Client: The target is a bacterial protein, the RNA polymerase alpha subunit C-terminal domain-containing protein.

Target sequence: MTASENNRTCKKGHHYSKTSDCPTCPICEAERKPKSGFLSVLSAPARRALESKNINTVEDLSKYSQEEILSWHGIGPSSIPKLLEELKKNGLSF

Starting minibinder: SNPYLRQARRLLKDFAKTFEKVGKEDPKIKELFTNELEANLIDIQFVKGPADLDELLDNMKDLMEMAAEFRPDFQPFLDEIIRIKEEFEQNQ

This is the structural model for those sequences.
Amino acid sequence: MTASENNRTCKKGHHYSKTSDCPTCPICEAERKPKSGFLSVLSAPARRALESKNINTVEDLSKYSQEEILSWHGIGPSSIPKLLEELKKNGLSF
Amino acid sequence: SNPYLRQARRLLKDFAKTFEKVGKEDPKIKELFTNELEANLIDIQFVKGPADLDELLDNMKDLMEMAAEFRPDFQPFLDEIIRIKEEFEQNQ
Repeated sequence: MTASENNRTCKKGHHYSKTSDCPTCPICEAERKPKSGFLSVLSAPARRALESKNINTVEDLSKYSQEEILSWHGIGPSSIPKLLEELKKNGLSF
Repeated sequence: SNPYLRQARRLLKDFAKTFEKVGKEDPKIKELFTNELEANLIDIQFVKGPADLDELLDNMKDLMEMAAEFRPDFQPFLDEIIRIKEEFEQNQ
């Protein structure tokens, strides 16, 4: 028998199943993803990596080299073209 | 070649197949996780050593964990990535 699922409904009406005691609705967490701005183009790990460095604007990002950014946990090569495009839109570069 | 990278590639491929199938039934899954899946499918191609693999396995687990909380179809992938991560870490 597989692990049992707990069907839950969050305060916003999302229906989901969860195998843990965590009270957080995963749909609400996924929907918290920024709708616009340069952070919205990133995967959640990459977004968390930038946020942990207090990088919230493209100007903040331009303070770092591409090599430094790639060294951060959560940032993979797929992120670099996305970040470059956002910098270019704002007249910036690494 | 690193056996854990080979296992990770196989798991991600199988996850992507299930992701496409489930996404046809529940388009919210595609809305929420397509960018994450695409990032992992790209980044796995650039793994050069153990540190890169460690980071990739963490990112794969994050995706599979979030997907499994939405749909039980993904629980076996979460279980397997946890096993791969534990074995990889024990053999470093």

Consultant: Every structure and binding effect here is inferred by computation, not observed.

Client: Can the candidate with K28I and L32M out-bind the starting design, our first template?

Consultant: No, it is predicted to fall short. In the template's second helix, Lys28 forms a salt bridge with target Glu31, and Leu32 rests against target Ala30. The candidate has no reliable pose. Losing the charge may matter, but both edits arrive together.

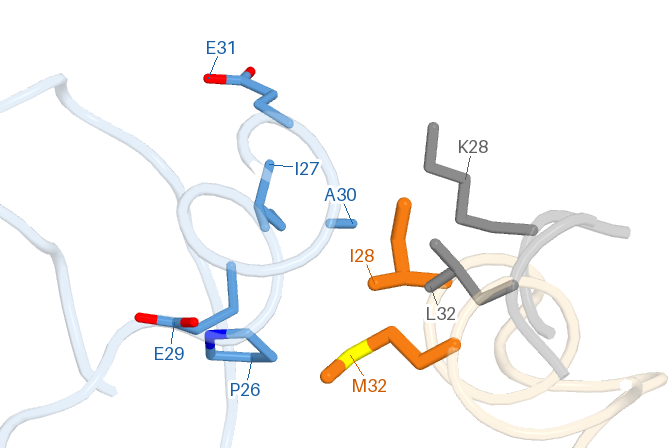
K28I and L32M near target Ala30 and Glu31, with old side chains gray, new ones orange and target residues blue. Each close-up shows one of several predicted models, with close polar atoms joined by dashes; the description keeps to bonds found in a majority of the models.

Client: Which way does affinity move with K28N alone?

Consultant: Downward, in the prediction. Again no convincing complex emerges. Asparagine is polar but short and neutral, which suggests that target Glu31 favors lysine's reach and positive charge.

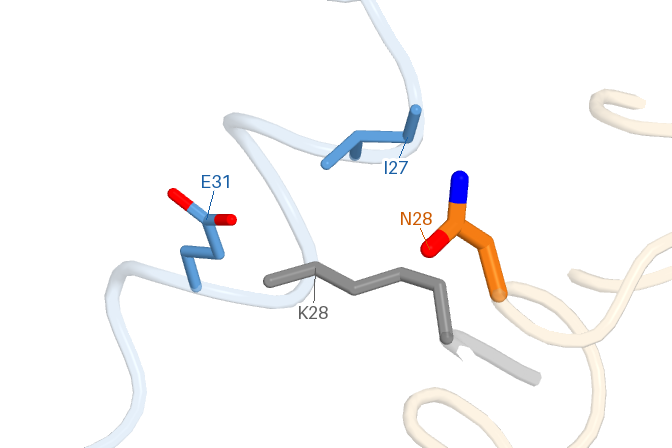
K28N beside target Ile27 and Glu31.

Client: Is binding worse or better with E36V?

Consultant: Worse, as modelled. Binder Glu36, in helix 2, lies against target Ser43 and Ala44 and hydrogen-bonds to the latter's backbone. Valine's side chain cannot make that bond, perhaps explaining the candidate's uncertain placement.

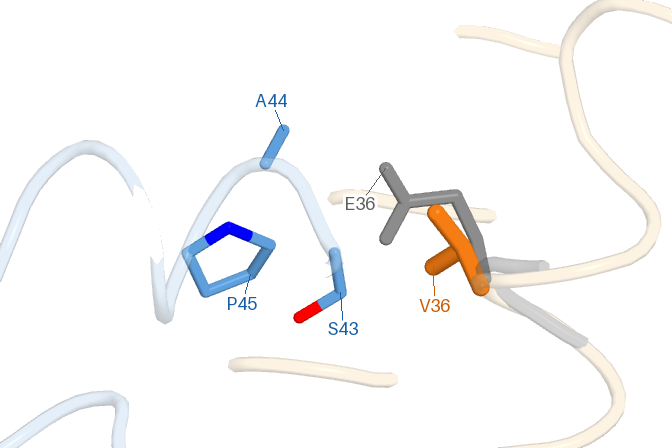
E36V with target Ser43, Ala44 and Pro45.

Client: How would you characterise the impact of E55N on the bound state?

Consultant: It is predicted to be greatly stabilised, and this candidate becomes the template. In helix 3, Asn55 touches target His73 and bonds to the Gly74 and Ile75 backbone, just as glutamate does. Binder Asn59 gains a bond to that Gly74 backbone, while Glu36 loses target Ala44 and Glu69 its salt bridge to target Lys18. The contacts alone hardly explain such a gain; a shorter, neutral amide may fit this loop better.

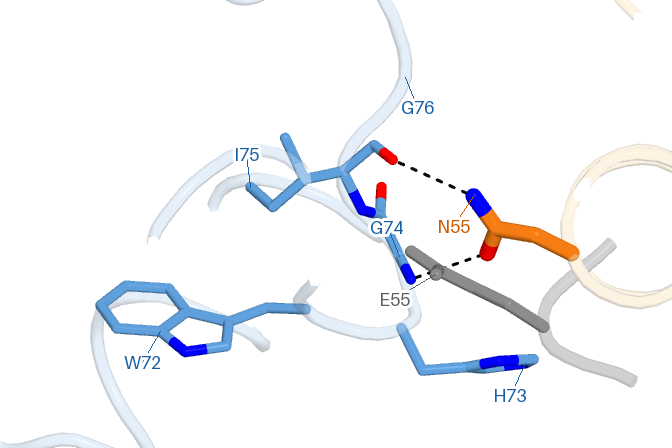
E55N alongside target His73, Gly74 and Ile75.

Client: Can E36Q with D43G beat the new template?

Consultant: No, it is expected to fall far short. Binder Asp43, in helix 2, nestles against target Gly76 and Pro77 and bonds to Ser78 through both its backbone and side chain. Glycine offers no side chain and tends to loosen helices. Binder Glu36, here touching target Pro45, also changes, so the lack of a dependable pose could reflect either edit.

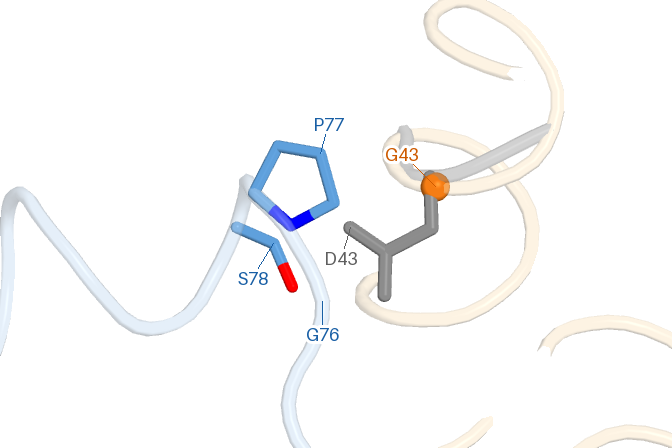
D43G facing target Gly76, Pro77 and Ser78.

Client: Where does affinity go with D58L?

Consultant: Sharply downward, by computation. Binder Asp58, in helix 3, hydrogen-bonds to target His73. Leucine keeps the contact without the bond, and binder Asn59 loses its bond to target Gly74. Filling the space is apparently not enough.

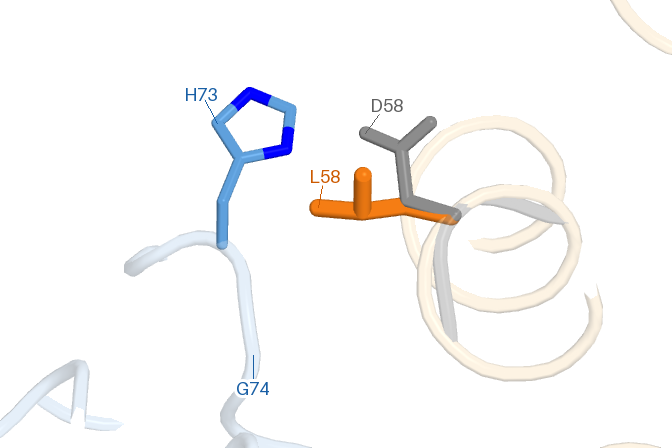
D58L next to target His73 and Gly74.

Client: Is binding worse or better with E89K?

Consultant: Neither; predicted binding is about the same, so the template keeps Glu89. This helix 4 position makes no lasting target contact with either side chain, probably why reversing its charge is tolerated.

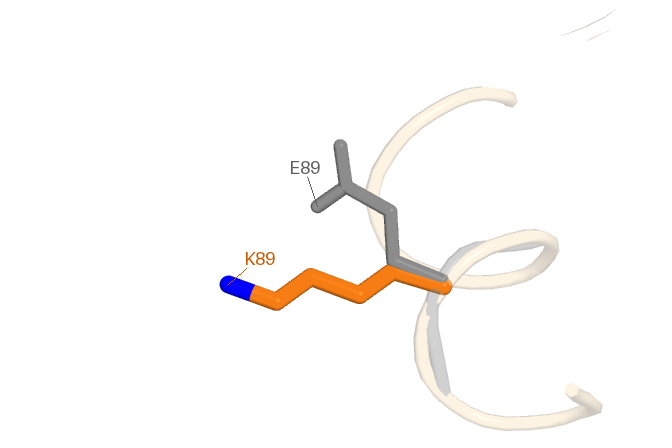
E89K, with no target residue close enough to draw.

Client: What does D43V do to the bound state?

Consultant: It strongly destabilises the modelled complex, leaving no trustworthy pose. This time binder Asp43 changes alone. Valine cannot reproduce its hydrogen bonds to target Ser78, suggesting that they form a key anchor.

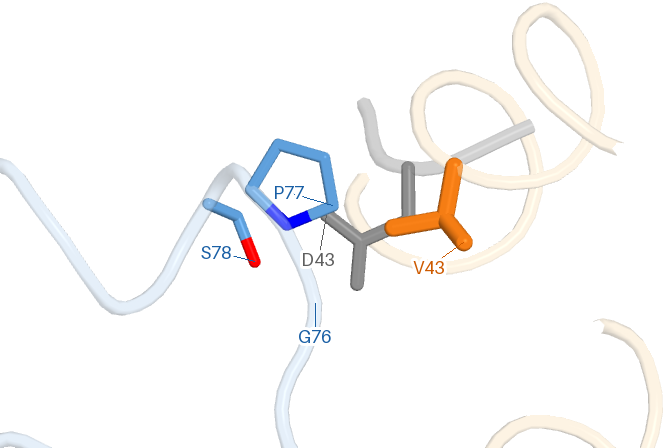
D43V opposite target Gly76, Pro77 and Ser78.

Client: Can the D52M and E69A candidate out-bind the template?

Consultant: Yes, it is predicted to, and both edits carry forward. In helix 3, Glu69 only grazes target Ile27, whereas Ala69 settles against both Pro26 and Ile27, a nonpolar patch that plausibly prefers a small, uncharged neighbor. Binder Met52 brushes target Pro77, where aspartate has no steady contact, and Glu36 regains its bond to target Ala44. Neither edit can take sole credit.

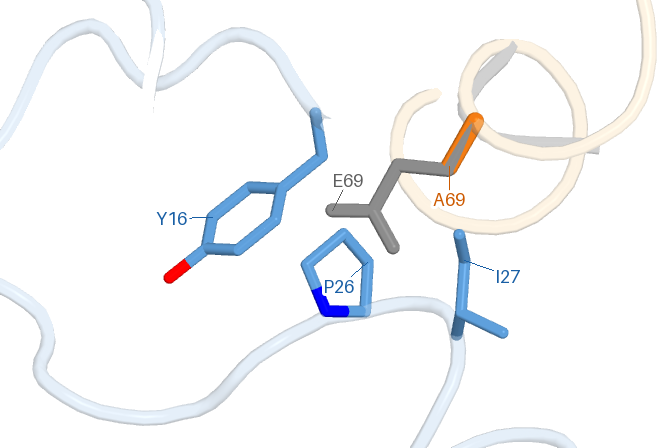
E69A near target Tyr16, Pro26 and Ile27.

Client: Which direction does affinity take with E36L and D43T?

Consultant: Steeply downward, as computed, with no well-defined pose. Leucine cannot supply the hydrogen bond to target Ala44. Threonine has a hydroxyl, but may be a poor substitute for a carboxylate at target Ser78. Their separate costs are unknown.

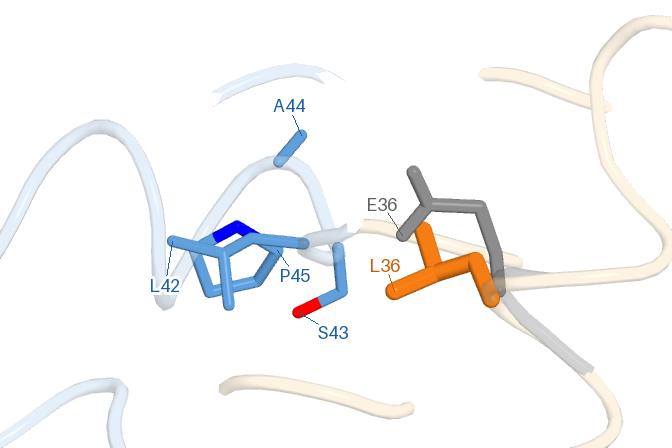
E36L beside target Leu42, Ser43, Ala44 and Pro45.

Client: Is binding better or worse with D58P?

Consultant: Worse, in the prediction. Proline gives up binder Asp58's contact and hydrogen bond with target His73, although binder Asn55 picks up a bond there. As with leucine, the missing Asp58 bond is a likely cause, and proline may also strain helix 3.

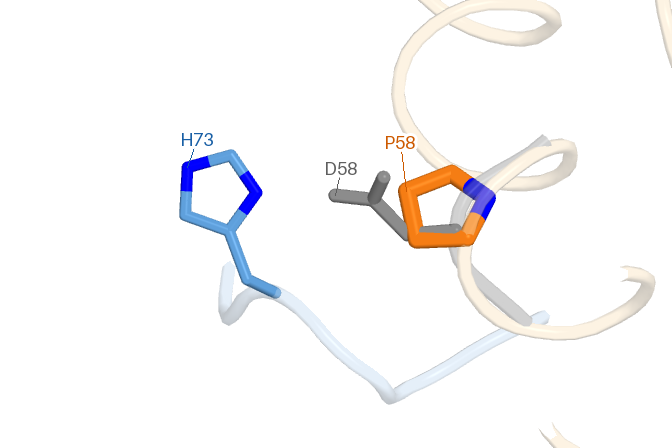
D58P with target His73.

Client: How does D54M affect the bound state?

Consultant: The modelled state is essentially unaltered, and the template keeps Asp54. This helix 3 residue only skims target His73, and methionine finds no steady partner, so little seems to be at stake.

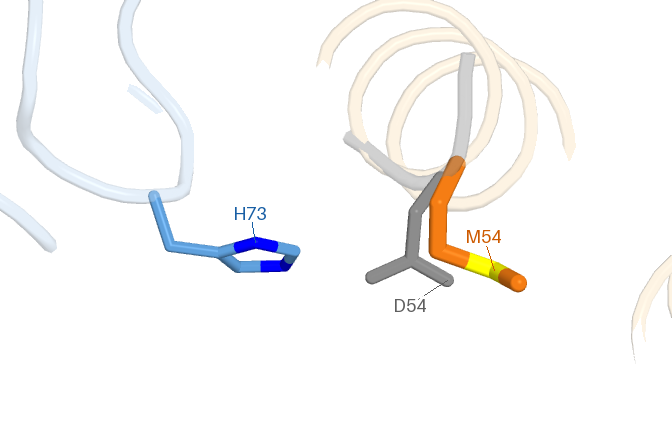
D54M near target His73.

Client: Can E36D bind more tightly than the template?

Consultant: Yes, by prediction, and it becomes the template. Asp36 still touches target Ser43 and bonds to the Ala44 backbone, though it no longer packs against Ala44. Binder Lys28 recovers its salt bridge with target Glu31, and Asn35 gains a bond to the backbone of target Ser40. The shorter acid may let helix 2 seat better.

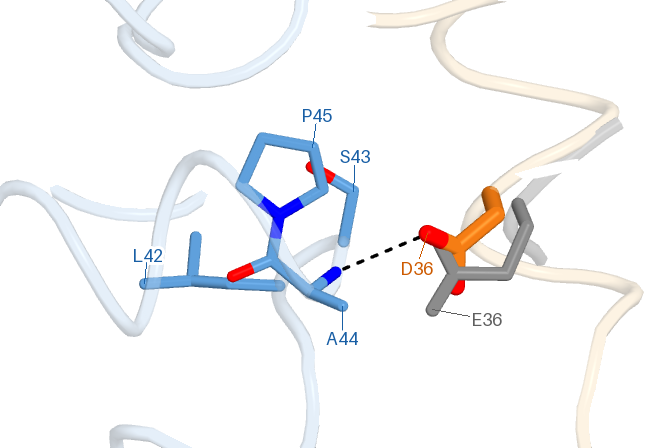
E36D alongside target Leu42, Ser43, Ala44 and Pro45.

Client: Which way does affinity move with N55D and A69I?

Consultant: Downward, as modelled. Binder Asp55 bonds to target His73 but drops the backbone bonds to Gly74 and Ile75. Glutamate can make those, so charge alone seems an incomplete explanation. The bulkier Ile69 loses target Ile27 and scarcely reaches Pro26, and binder Lys28's salt bridge disappears. Either edit could be responsible.

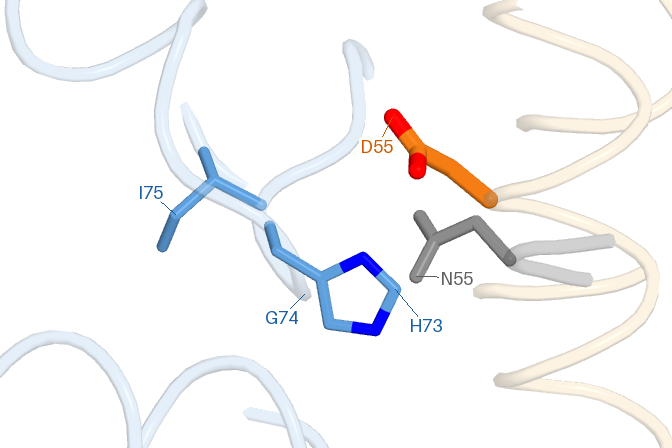
N55D facing target His73, Gly74 and Ile75.

Client: Is binding worse or better with E65R?

Consultant: Neither; computed binding holds roughly level, so Glu65 stays. In helix 3, arginine trades glutamate's hydrogen bond with target Thr19 for backbone bonds to target Cys22 and Thr24. Binder Lys61 gains a salt bridge with target Asp21, while binder Leu78 and Ile82 leave target Thr19. Gains and losses appear to cancel.

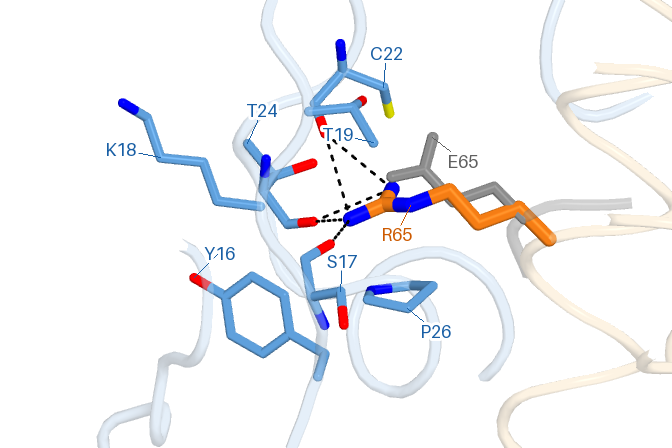
E65R among target Thr19, Cys22, Thr24 and Pro26.

Client: How would you describe the bound state with F33I and F46V?

Consultant: It is predicted to be destabilised. Both edits remove aromatic rings from helix 2. Position 33 loses target Ala30, while position 46 still meets target Pro77. Binder Met66 also loses target Pro26, Glu29 and Ala44. Smaller, branched side chains may fill the interface less well, though the edits' effects cannot be separated.

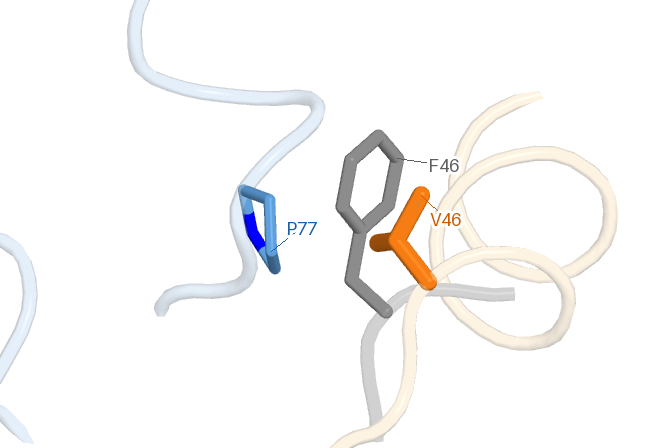
F46V beside target Pro77.

Client: Can F33M with M66L out-bind the template?

Consultant: No, it is expected to fall short. Position 33 again loses target Ala30. In helix 3, Leu66 keeps target Pro26 and Ala30 and adds Ile27, but lacks methionine's contacts with Glu29 and Ala44. The ring, methionine's reach, or both may matter.

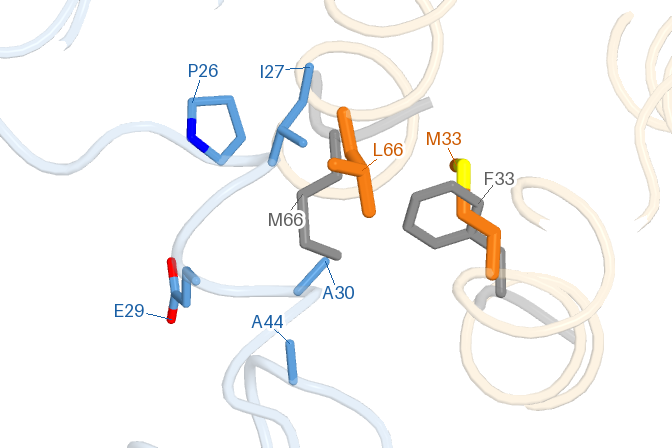
F33M and M66L with target Pro26, Ile27, Glu29, Ala30 and Ala44.

Client: Which design is best overall?

Consultant: The one carrying E36D, D52M, E55N and E69A, with a confidently modelled interface and far better predicted binding than the start.

Final sequence: SNPYLRQARRLLKDFAKTFEKVGKEDPKIKELFTNDLEANLIDIQFVKGPAMLDNLLDNMKDLMEMAAAFRPDFQPFLDEIIRIKEEFEQNQ

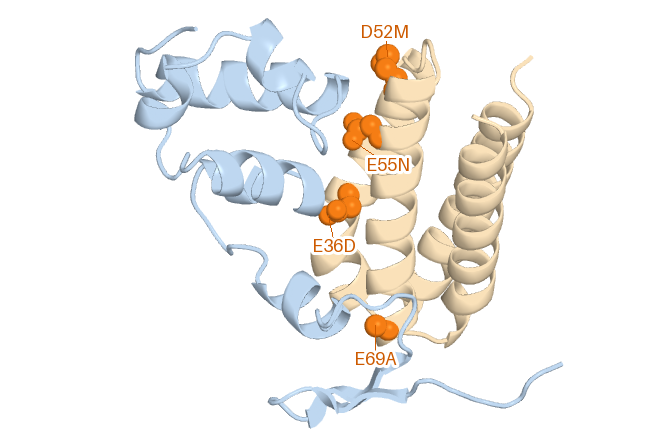
The whole final complex, target pale blue and binder pale orange, with side chains that differ from the start as orange spheres.

Client: What does this target want from a binder?

Consultant: The predictions favor short, hydrogen-bonding side chains on helices 2 and 3: Asp36 for the target's Ala44 backbone, Asp43 for its Ser78, Asn55 for its Gly74 and Ile75 backbone, and Asp58 for its His73. They also favor a positive Lys28 opposite target Glu31.

On the weaker evidence of paired edits, they prefer a small Ala69 against target Pro26 and Ile27, a flexible Met66 nearby, and aromatic Phe33 and Phe46 against target Ala30 and Pro77 respectively. Binder positions 54, 65 and 89 tolerate the edits tried. Avoid neutralising Lys28 and, above all, replacing the acids at 36, 43 or 58 with nonpolar side chains.